Client: My target is a Cro/C1-type HTH DNA-binding domain-containing protein from Eubacteriales: MKNKVISINDYGKVRITLKNVMDKQKISRNALARAINARFEVIDKWYNGNVEKIDADVLARICFVLECAPADIIHYEPTNNID

The starting nanobody is: QWQLVESGGGLVQAGGSLRLSCTASGFLDGLFEVGWYRQTAGNEREWVAAIVIGVRTKYADSVKGRFTISRDNAKNTVYLQMNSLKPEDTAVYYCAARGFVGDYGSEIVEYWGQGTPVTVSS

This is the structural model for those sequences.
Amino acid sequence: MKNKVISINDYGKVRITLKNVMDKQKISRNALARAINARFEVIDKWYNGNVEKIDADVLARICFVLECAPADIIHYEPTNNID
Amino acid sequence: QWQLVESGGGLVQAGGSLRLSCTASGFLDGLFEVGWYRQTAGNEREWVAAIVIGVRTKYADSVKGRFTISRDNAKNTVYLQMNSLKPEDTAVYYCAARGFVGDYGSEIVEYWGQGTPVTVSS
């Protein structure tokens, strides 16, 4: 069997684009937070892309009221440096 | 606590118009949809129209082009403008709102008004 080359890789990033969806629909952070019964700071984190742990229920409520799919607001950006 | 109050129902000739109002009192956090339903005697309640997040409108096929739903944010009121009314539009019209409860879980609650009767004469 072949020798395996071991390298250290950055495995990419997840980007949150809820801001873009909201801006297109002209929906404010305050309006969305109220519509899904969430605190303003929850939506503010999503809007600014500062979400490190994705709450499935929050995601479901956002998608439900905006009539969009998770793929419209969550994107995997792979690294350019692939082994 | 939400309370919904409908108004604007009454008797109208076929071909005429009515505007129904649904005013919410109290705190409105968590409501994502306000809509109208109607019911004739002996039948199930029928969905008519809805407005989502105060901007996206939806209509049942039977009323498209004749009915228009809208919201006045300043008055916390949702309207149903009913034009070109037909005798088959005769029903009790109910306002309903849907919202989320709690920080967790996927429960949706519904709040209903008392209904406003609409009669369309031949």
């Amino acid at each position: 069997m072949k020798n395996k080359v071991i390298s250290i890789n950055d495995y990419g990033k997840v980007r949150i684009t809820l801001k873009n969806v909201m801006d297109k629909q002209k929906i404010s952070r305050n309006a969305l937070a109220r519509a899904i019964n969430a605190r303003f700071e929850v939506i503010d984190k999503w809007y600014n892309g500062n979400v490190e742990k994705i709450d499935a229920d929050v995601l479901a409520r956002i998608c439900f009221v905006l009539e969009c799919a998770p793929a419209d607001i969550i994107h995997y950006e792979p690294t350019n440096n692939i082994d | 606590q939400w309370q919904l109050v409908e108004s604007g129902g009454g008797l109208v000739q076929a071909g005429g118009s009515l505007r129904l109002s649904c005013t919410a009192s109290g705190f409105l956090d968590g409501l994502f949809e306000v809509g109208w339903y109607r019911q004739t005697a002996g039948n199930e309640r029928e969905w008519v129209a809805a407005i989502v997040i105060g901007v996206r409108t939806k209509y049942a096929d039977s009323v498209k082009g004749r009915f228009t739903i809208s919201r006045d944010n300043a008055k916390n009121t949702v309207y149903l403008q009913m034009n070109s009314l037909k005798p088959e539009d005769t029903a009790v019209y109910y306002c309903a709102a849907r919202g989320f409860v709690g920080d967790y879980g996927s429960e949706i609650v519904e709040y209903w008004g008392q209904g406003t009767p609409v009669t369309v004469s031949s």

How does it sit?

Consultant: Every structure and binding outcome here is a computed prediction, not a measurement. Numbering is sequential along each chain, without an antibody scheme.

The nanobody's Phe32, Ile53, Phe100 and Ile108 cover a largely hydrophobic target patch comprising Ile27, Ala35, Ile36, Arg61, Phe64 and Val65. In CDR1, Asp29 forms a salt bridge with target Arg34. In CDR2, Arg56 and Lys58 both pair with target Glu67.

Client: Take that as the parent sequence. What does V55I do, given that Val55 in CDR2 has no steady contact?

Consultant: Predicted binding is about the same, so the parent stays. Ile55 reaches target Ile27 without evident benefit.

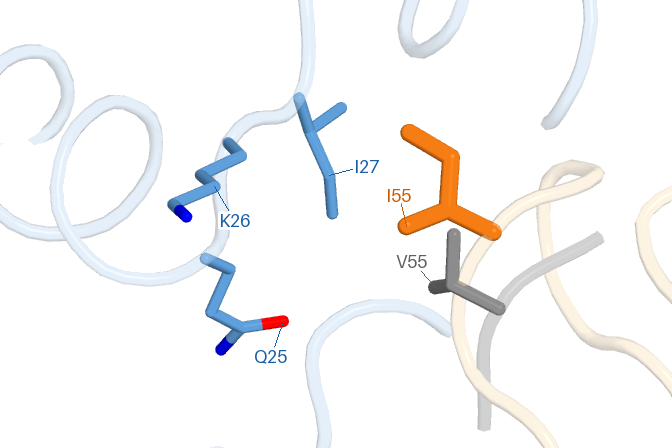
V55I beside target Gln25, Lys26 and Ile27, with the old side chain gray, the new one orange and target residues blue. In every panel, a dashed line is a polar contact in that particular model; only those that persist from model to model count as bonds in the text.

Client: Phe100 in CDR3 lies against target Ile36, Arg61, Phe64 and Val65. What about F100G?

Consultant: That candidate ranks far lower and has no reliable pose. Removing the ring probably leaves the hydrophobic patch poorly covered.

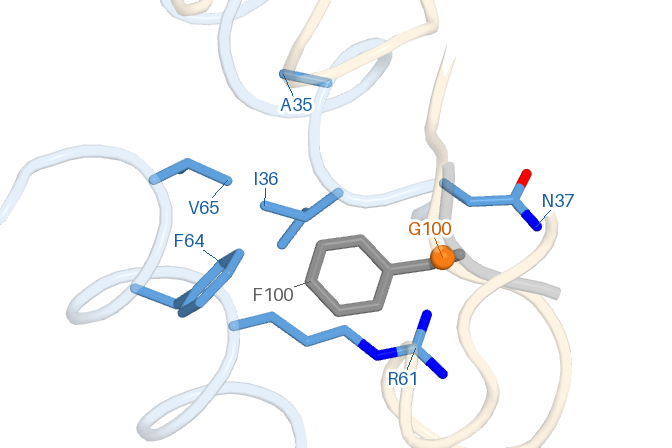
F100G with target Ala35, Ile36, Asn37, Arg61, Phe64 and Val65.

Client: And L31M, V101Y and G102E together? Leu31 grazes target Arg34 and Ala35, while the other two brush target Asn37.

Consultant: The ranking hardly moves, and none is kept. Tyr101 gains backbone hydrogen bonds to target Asn37 and Arg61, but Met31 and Glu102 stay peripheral.

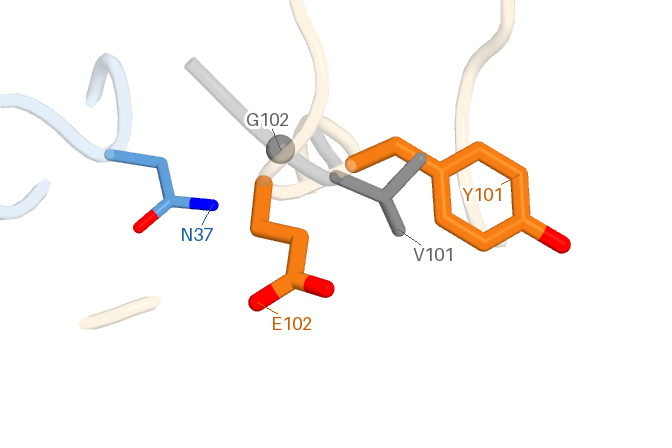
V101Y and G102E near target Asn37.

Client: K58I replaces the lysine paired with target Glu67. How does it fare?

Consultant: Predicted binding is weaker, with no dependable placement. Isoleucine cannot form the salt bridge, which likely explains the loss.

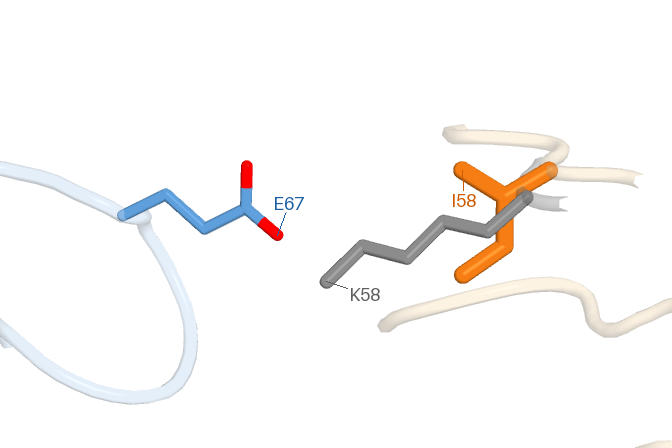
K58I with target Glu67.

Client: What of G105D, where the glycine skims target Asp57 and Arg61?

Consultant: Expected affinity is essentially unchanged, so Gly105 stays. The aspartate finds no lasting partner.

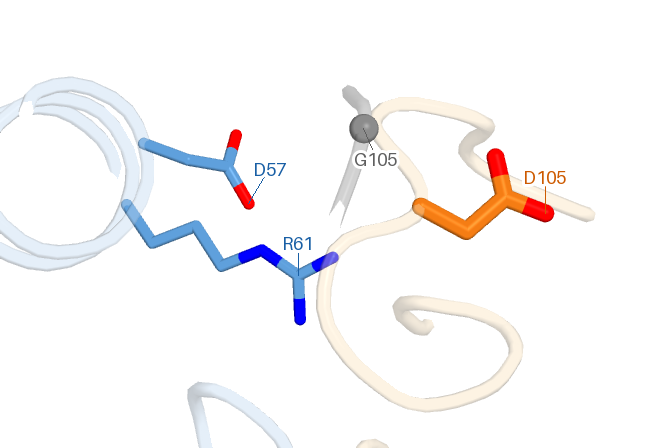
G105D with target Asp57 and Arg61.

Client: Gly30 shares a backbone hydrogen bond with target Arg34. What happens with G30D?

Consultant: It is predicted to bind more tightly and becomes the parent sequence. Asp30 forms a salt bridge with that arginine, apparently outweighing Phe100's lost contacts with target Asn37 and Phe64.

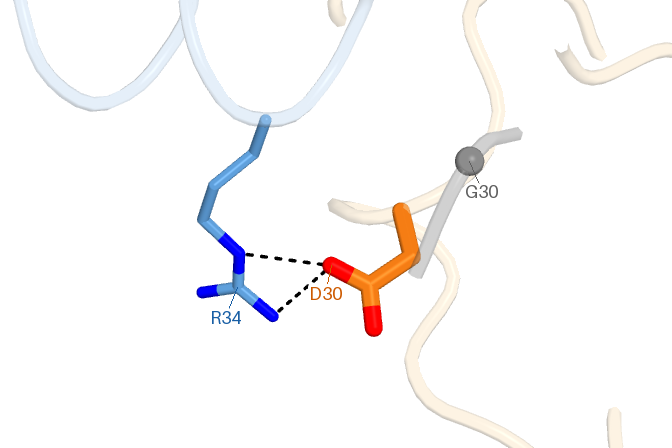
G30D with target Arg34.

Client: Consider V52Y, V55I and S106F. The old residues lightly touch target Val65, the Gln25 to Ile27 stretch, and Asp57, respectively.

Consultant: This candidate ranks higher, and all three mutations carry forward. Ile55 rests on target Gln25 and Lys26, bonding backbone to backbone with Gln25, while Tyr52 and Phe106 make little contact. In CDR1, Phe27 meets target Arg34, and Asp29 trades its salt bridge for contacts with target Ala31 and Ala35. No single mutation earns the credit, especially as V55I alone is neutral in the starting design.

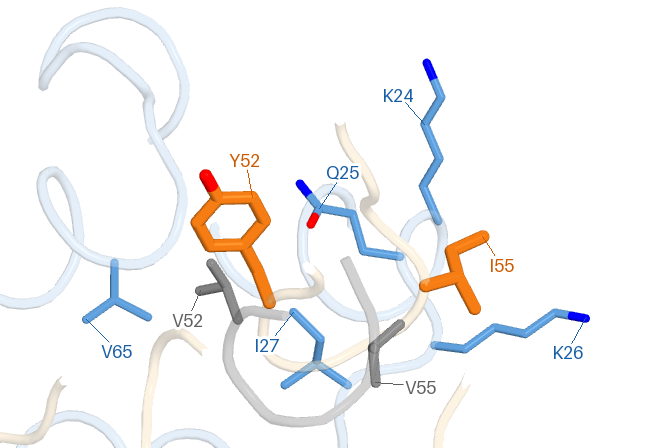
V55I and V52Y with target Lys24 to Ile27 and Val65.

Client: How about F27Y with I55H, changing those residues on target Arg34, Gln25 and Lys26?

Consultant: Predicted binding is much weaker, and the pose is uncertain. Polar histidine may pack less well than isoleucine, though the tyrosine could also be responsible.

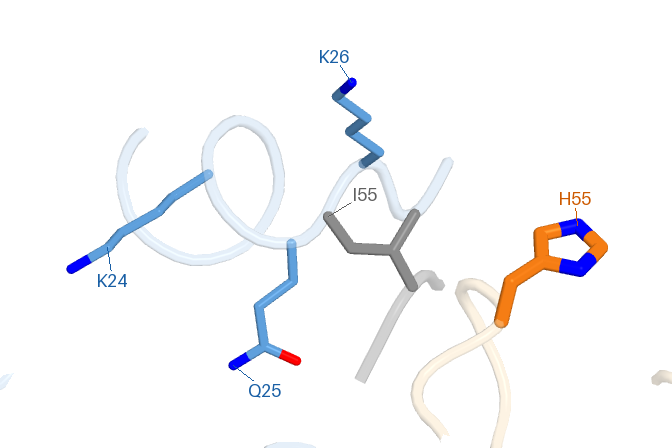
I55H with target Lys24, Gln25 and Lys26.

Client: And I53F, F100Q and G105Q? Ile53 nestles among target Ile27, Leu32, Ala35 and Val65. Phe100 now covers target Ile36, Arg61 and Phe64, with Gly105 at the fringe.

Consultant: They are expected to reduce affinity sharply, and no clear pose emerges. A ring may crowd position 53, while glutamine would strip hydrophobic surface from position 100.

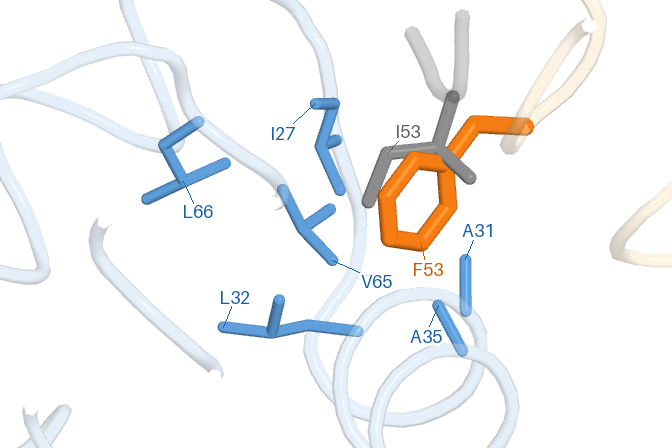
I53F among target Ile27, Leu32, Ala35 and Val65.

Client: What about D29W, K58Y and G102Q? Asp29 contacts target Ala31, Arg34 and Ala35, Lys58 pairs with target Glu67, and Gly102 has a backbone hydrogen bond to target Asn37.

Consultant: The candidate ranks far lower and cannot be placed reliably. Losing the lysine's charge plausibly contributes, as with K58I, but the other mutations may hurt too.

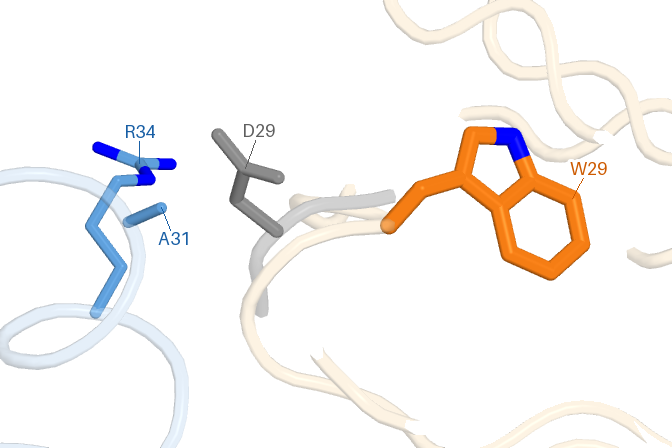
D29W with target Ala31 and Arg34.

Client: Suppose that aspartate changes through D29E, alongside R98K and G105T. Arg98 only grazes target Phe64, and Gly105 target Ile36, Asn37 and Arg61.

Consultant: This is predicted to bind more weakly. Glu29 still touches target Arg34 but loses Ala31 and Ala35, while Lys98 and Thr105 offer little. Glutamate may be too long here, although its effect is not isolated.

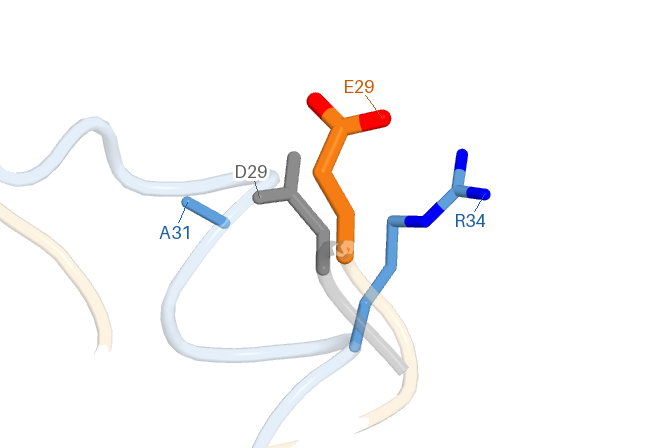
D29E with target Ala31 and Arg34.

Client: What does I53L alone do among target Ile27, Leu32, Ala35 and Val65?

Consultant: It ranks far lower. Leu53 keeps target Ile27 and Val65 but loses Leu32 and Ala35, and CDR1's contacts rearrange. Since the two side chains are isomers, the site seems to select for branching shape as well as hydrophobicity.

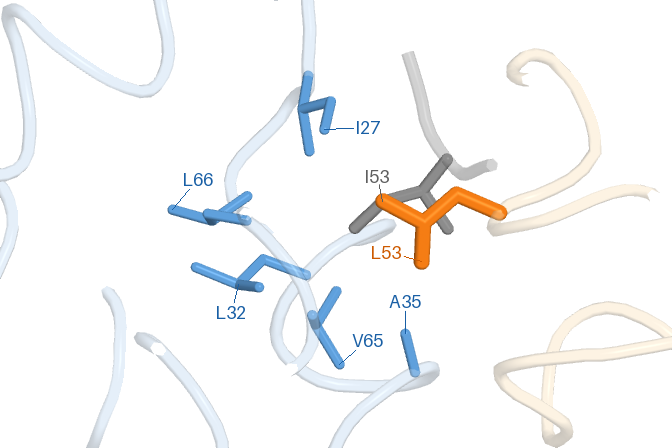
I53L among target Ile27, Leu32, Ala35, Val65 and Leu66.

Client: And D30Y, F32M and F100M? Asp30 pairs with target Arg34, Phe32 covers target Phe64 and Val65, and Phe100 covers target Ile36, Arg61 and Phe64.

Consultant: Predicted binding is far weaker. Both methionines keep those partners, but the salt bridge disappears and neighboring CDR1 contacts go too. The lost charge could be the cause, as could replacing flat rings with flexible chains.

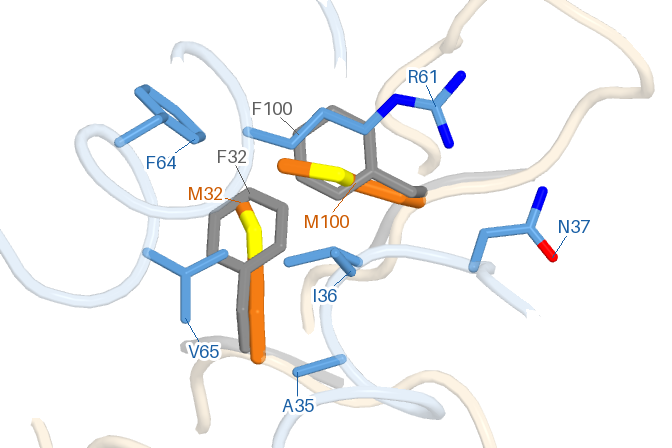
F100M and F32M with target Ile36, Arg61, Phe64 and Val65.

Client: Phe32 and Ile108 both lean on target Phe64. What follows from F32R with I108R?

Consultant: A large drop in expected affinity, with no convincing pose. Burying charges against a hydrophobic surface is probably costly.

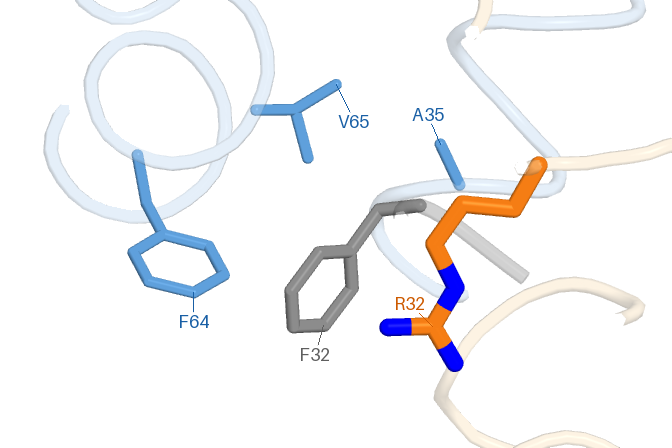
F32R with target Ala35, Phe64 and Val65.

Client: How do D30G, E107S and I108G fare? Asp30 and Ile108 meet target Arg34 and Phe64, respectively, while Glu107 has no regular partner.

Consultant: They rank lower. The salt bridge and position 108's packing vanish, Asp29 loses its contacts, and Ser107 stays unengaged. That fits the benefit of G30D, though removing the isoleucine may also matter.

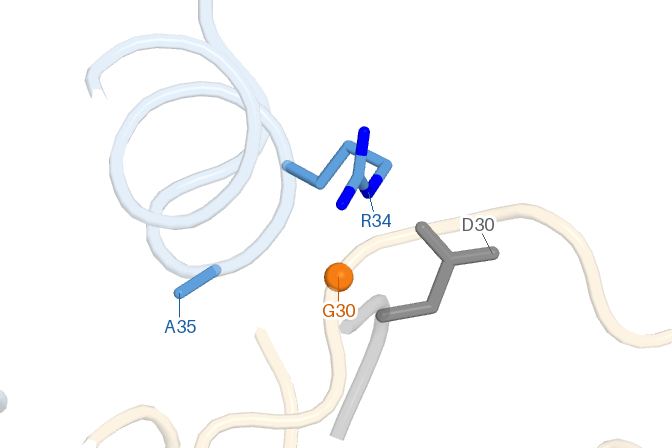
D30G with target Arg34 and Ala35.

Client: What about G54E, R56K and V101S? Arg56 packs and pairs with target Glu67 and hydrogen-bonds to target Val65's backbone. Gly54 and Val101 make only glancing contacts.

Consultant: The candidate is predicted to bind much more weakly. Lys56 keeps the salt bridge and reaches target Gln25, but loses the packing and the Val65 bond. Glu54 and Ser101 remain marginal. Charge alone may not replace arginine's broad guanidinium group, though the accompanying mutations cloud that reading.

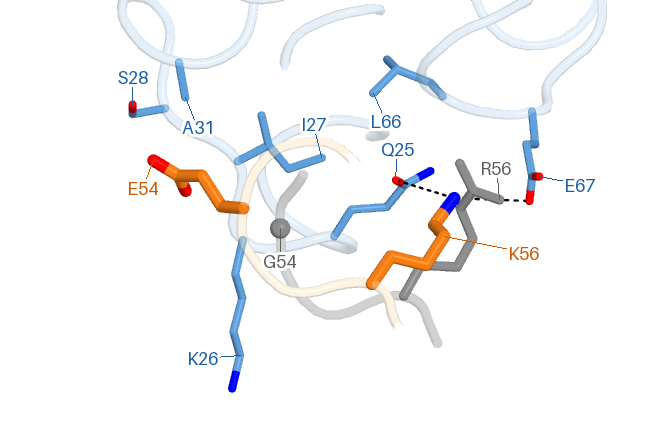
R56K and G54E with target Gln25, Ile27, Ala31 and Glu67.

Client: And R56Y alone, at that same contact with target Val65 and Glu67?

Consultant: It ranks far lower, without a settled pose. Tyrosine lacks the positive charge and probably cannot reproduce arginine's hydrogen bonding.

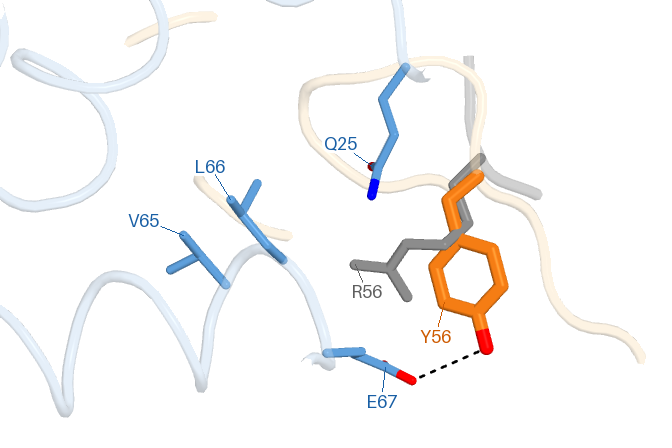
R56Y with target Gln25, Val65, Leu66 and Glu67.

Client: What about V101H with G105P? Both old residues brush target Asn37, and Gly105 also skims target Ile36 and Arg61.

Consultant: The pair is expected to enhance affinity, and both are kept. His101 only grazes target Asn37 and Pro105 has no steady contact, but Tyr104 now settles on target Asp57, and Phe106 on target Asn37 and Arg61. Proline may stiffen CDR3 so that it presents these rings, although histidine's share is unresolved.

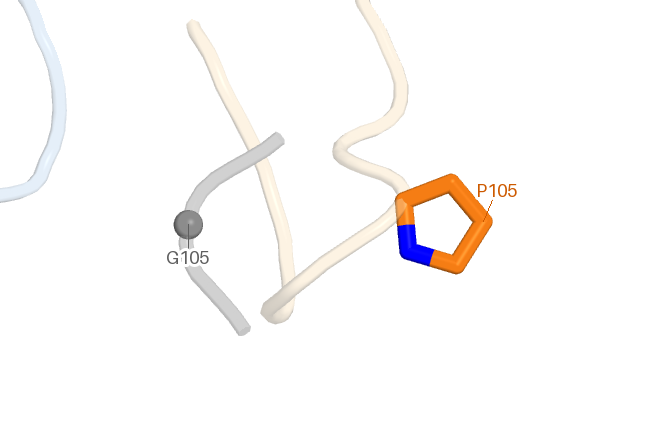
G105P, with no target residue close enough to be drawn.

Client: Which candidate is best overall?

Consultant: That one, carrying G30D, V52Y, V55I, V101H, G105P and S106F. It ranks far higher than the start and has a confidently predicted interface. Its sequence is: QWQLVESGGGLVQAGGSLRLSCTASGFLDDLFEVGWYRQTAGNEREWVAAIYIGIRTKYADSVKGRFTISRDNAKNTVYLQMNSLKPEDTAVYYCAARGFHGDYPFEIVEYWGQGTPVTVSS

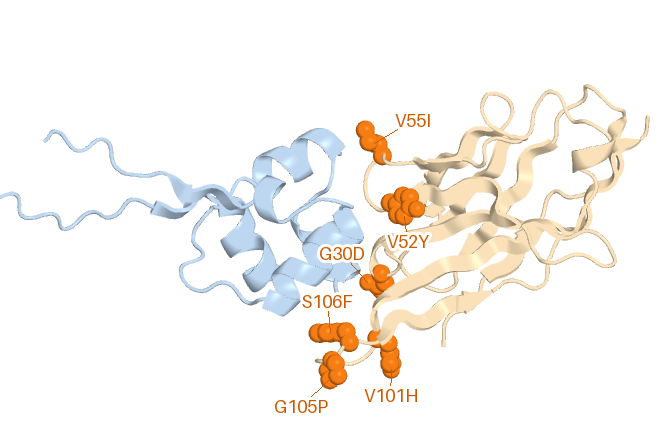
The final complex, with the target pale blue, the nanobody pale orange and side chains differing from the start as orange spheres.

Client: So what does this target want from a binder?

Consultant: The predictions favor a closely fitted hydrophobic center: isoleucine at nanobody position 53 and phenylalanine at 100, with Phe32 and Ile108 supported less directly. Around it they favor complementary charges, with Asp30 facing target Arg34, and Arg56 and Lys58 facing target Glu67. Combined mutations also point toward Asp29, Ile55 and a CDR3 that brings Tyr104 and Phe106 onto the target.

They disfavor shrinking or charging the hydrophobic center, or removing the flanking salt bridges. Even a conservative swap deserves caution where the fit is close, as leucine at position 53 shows.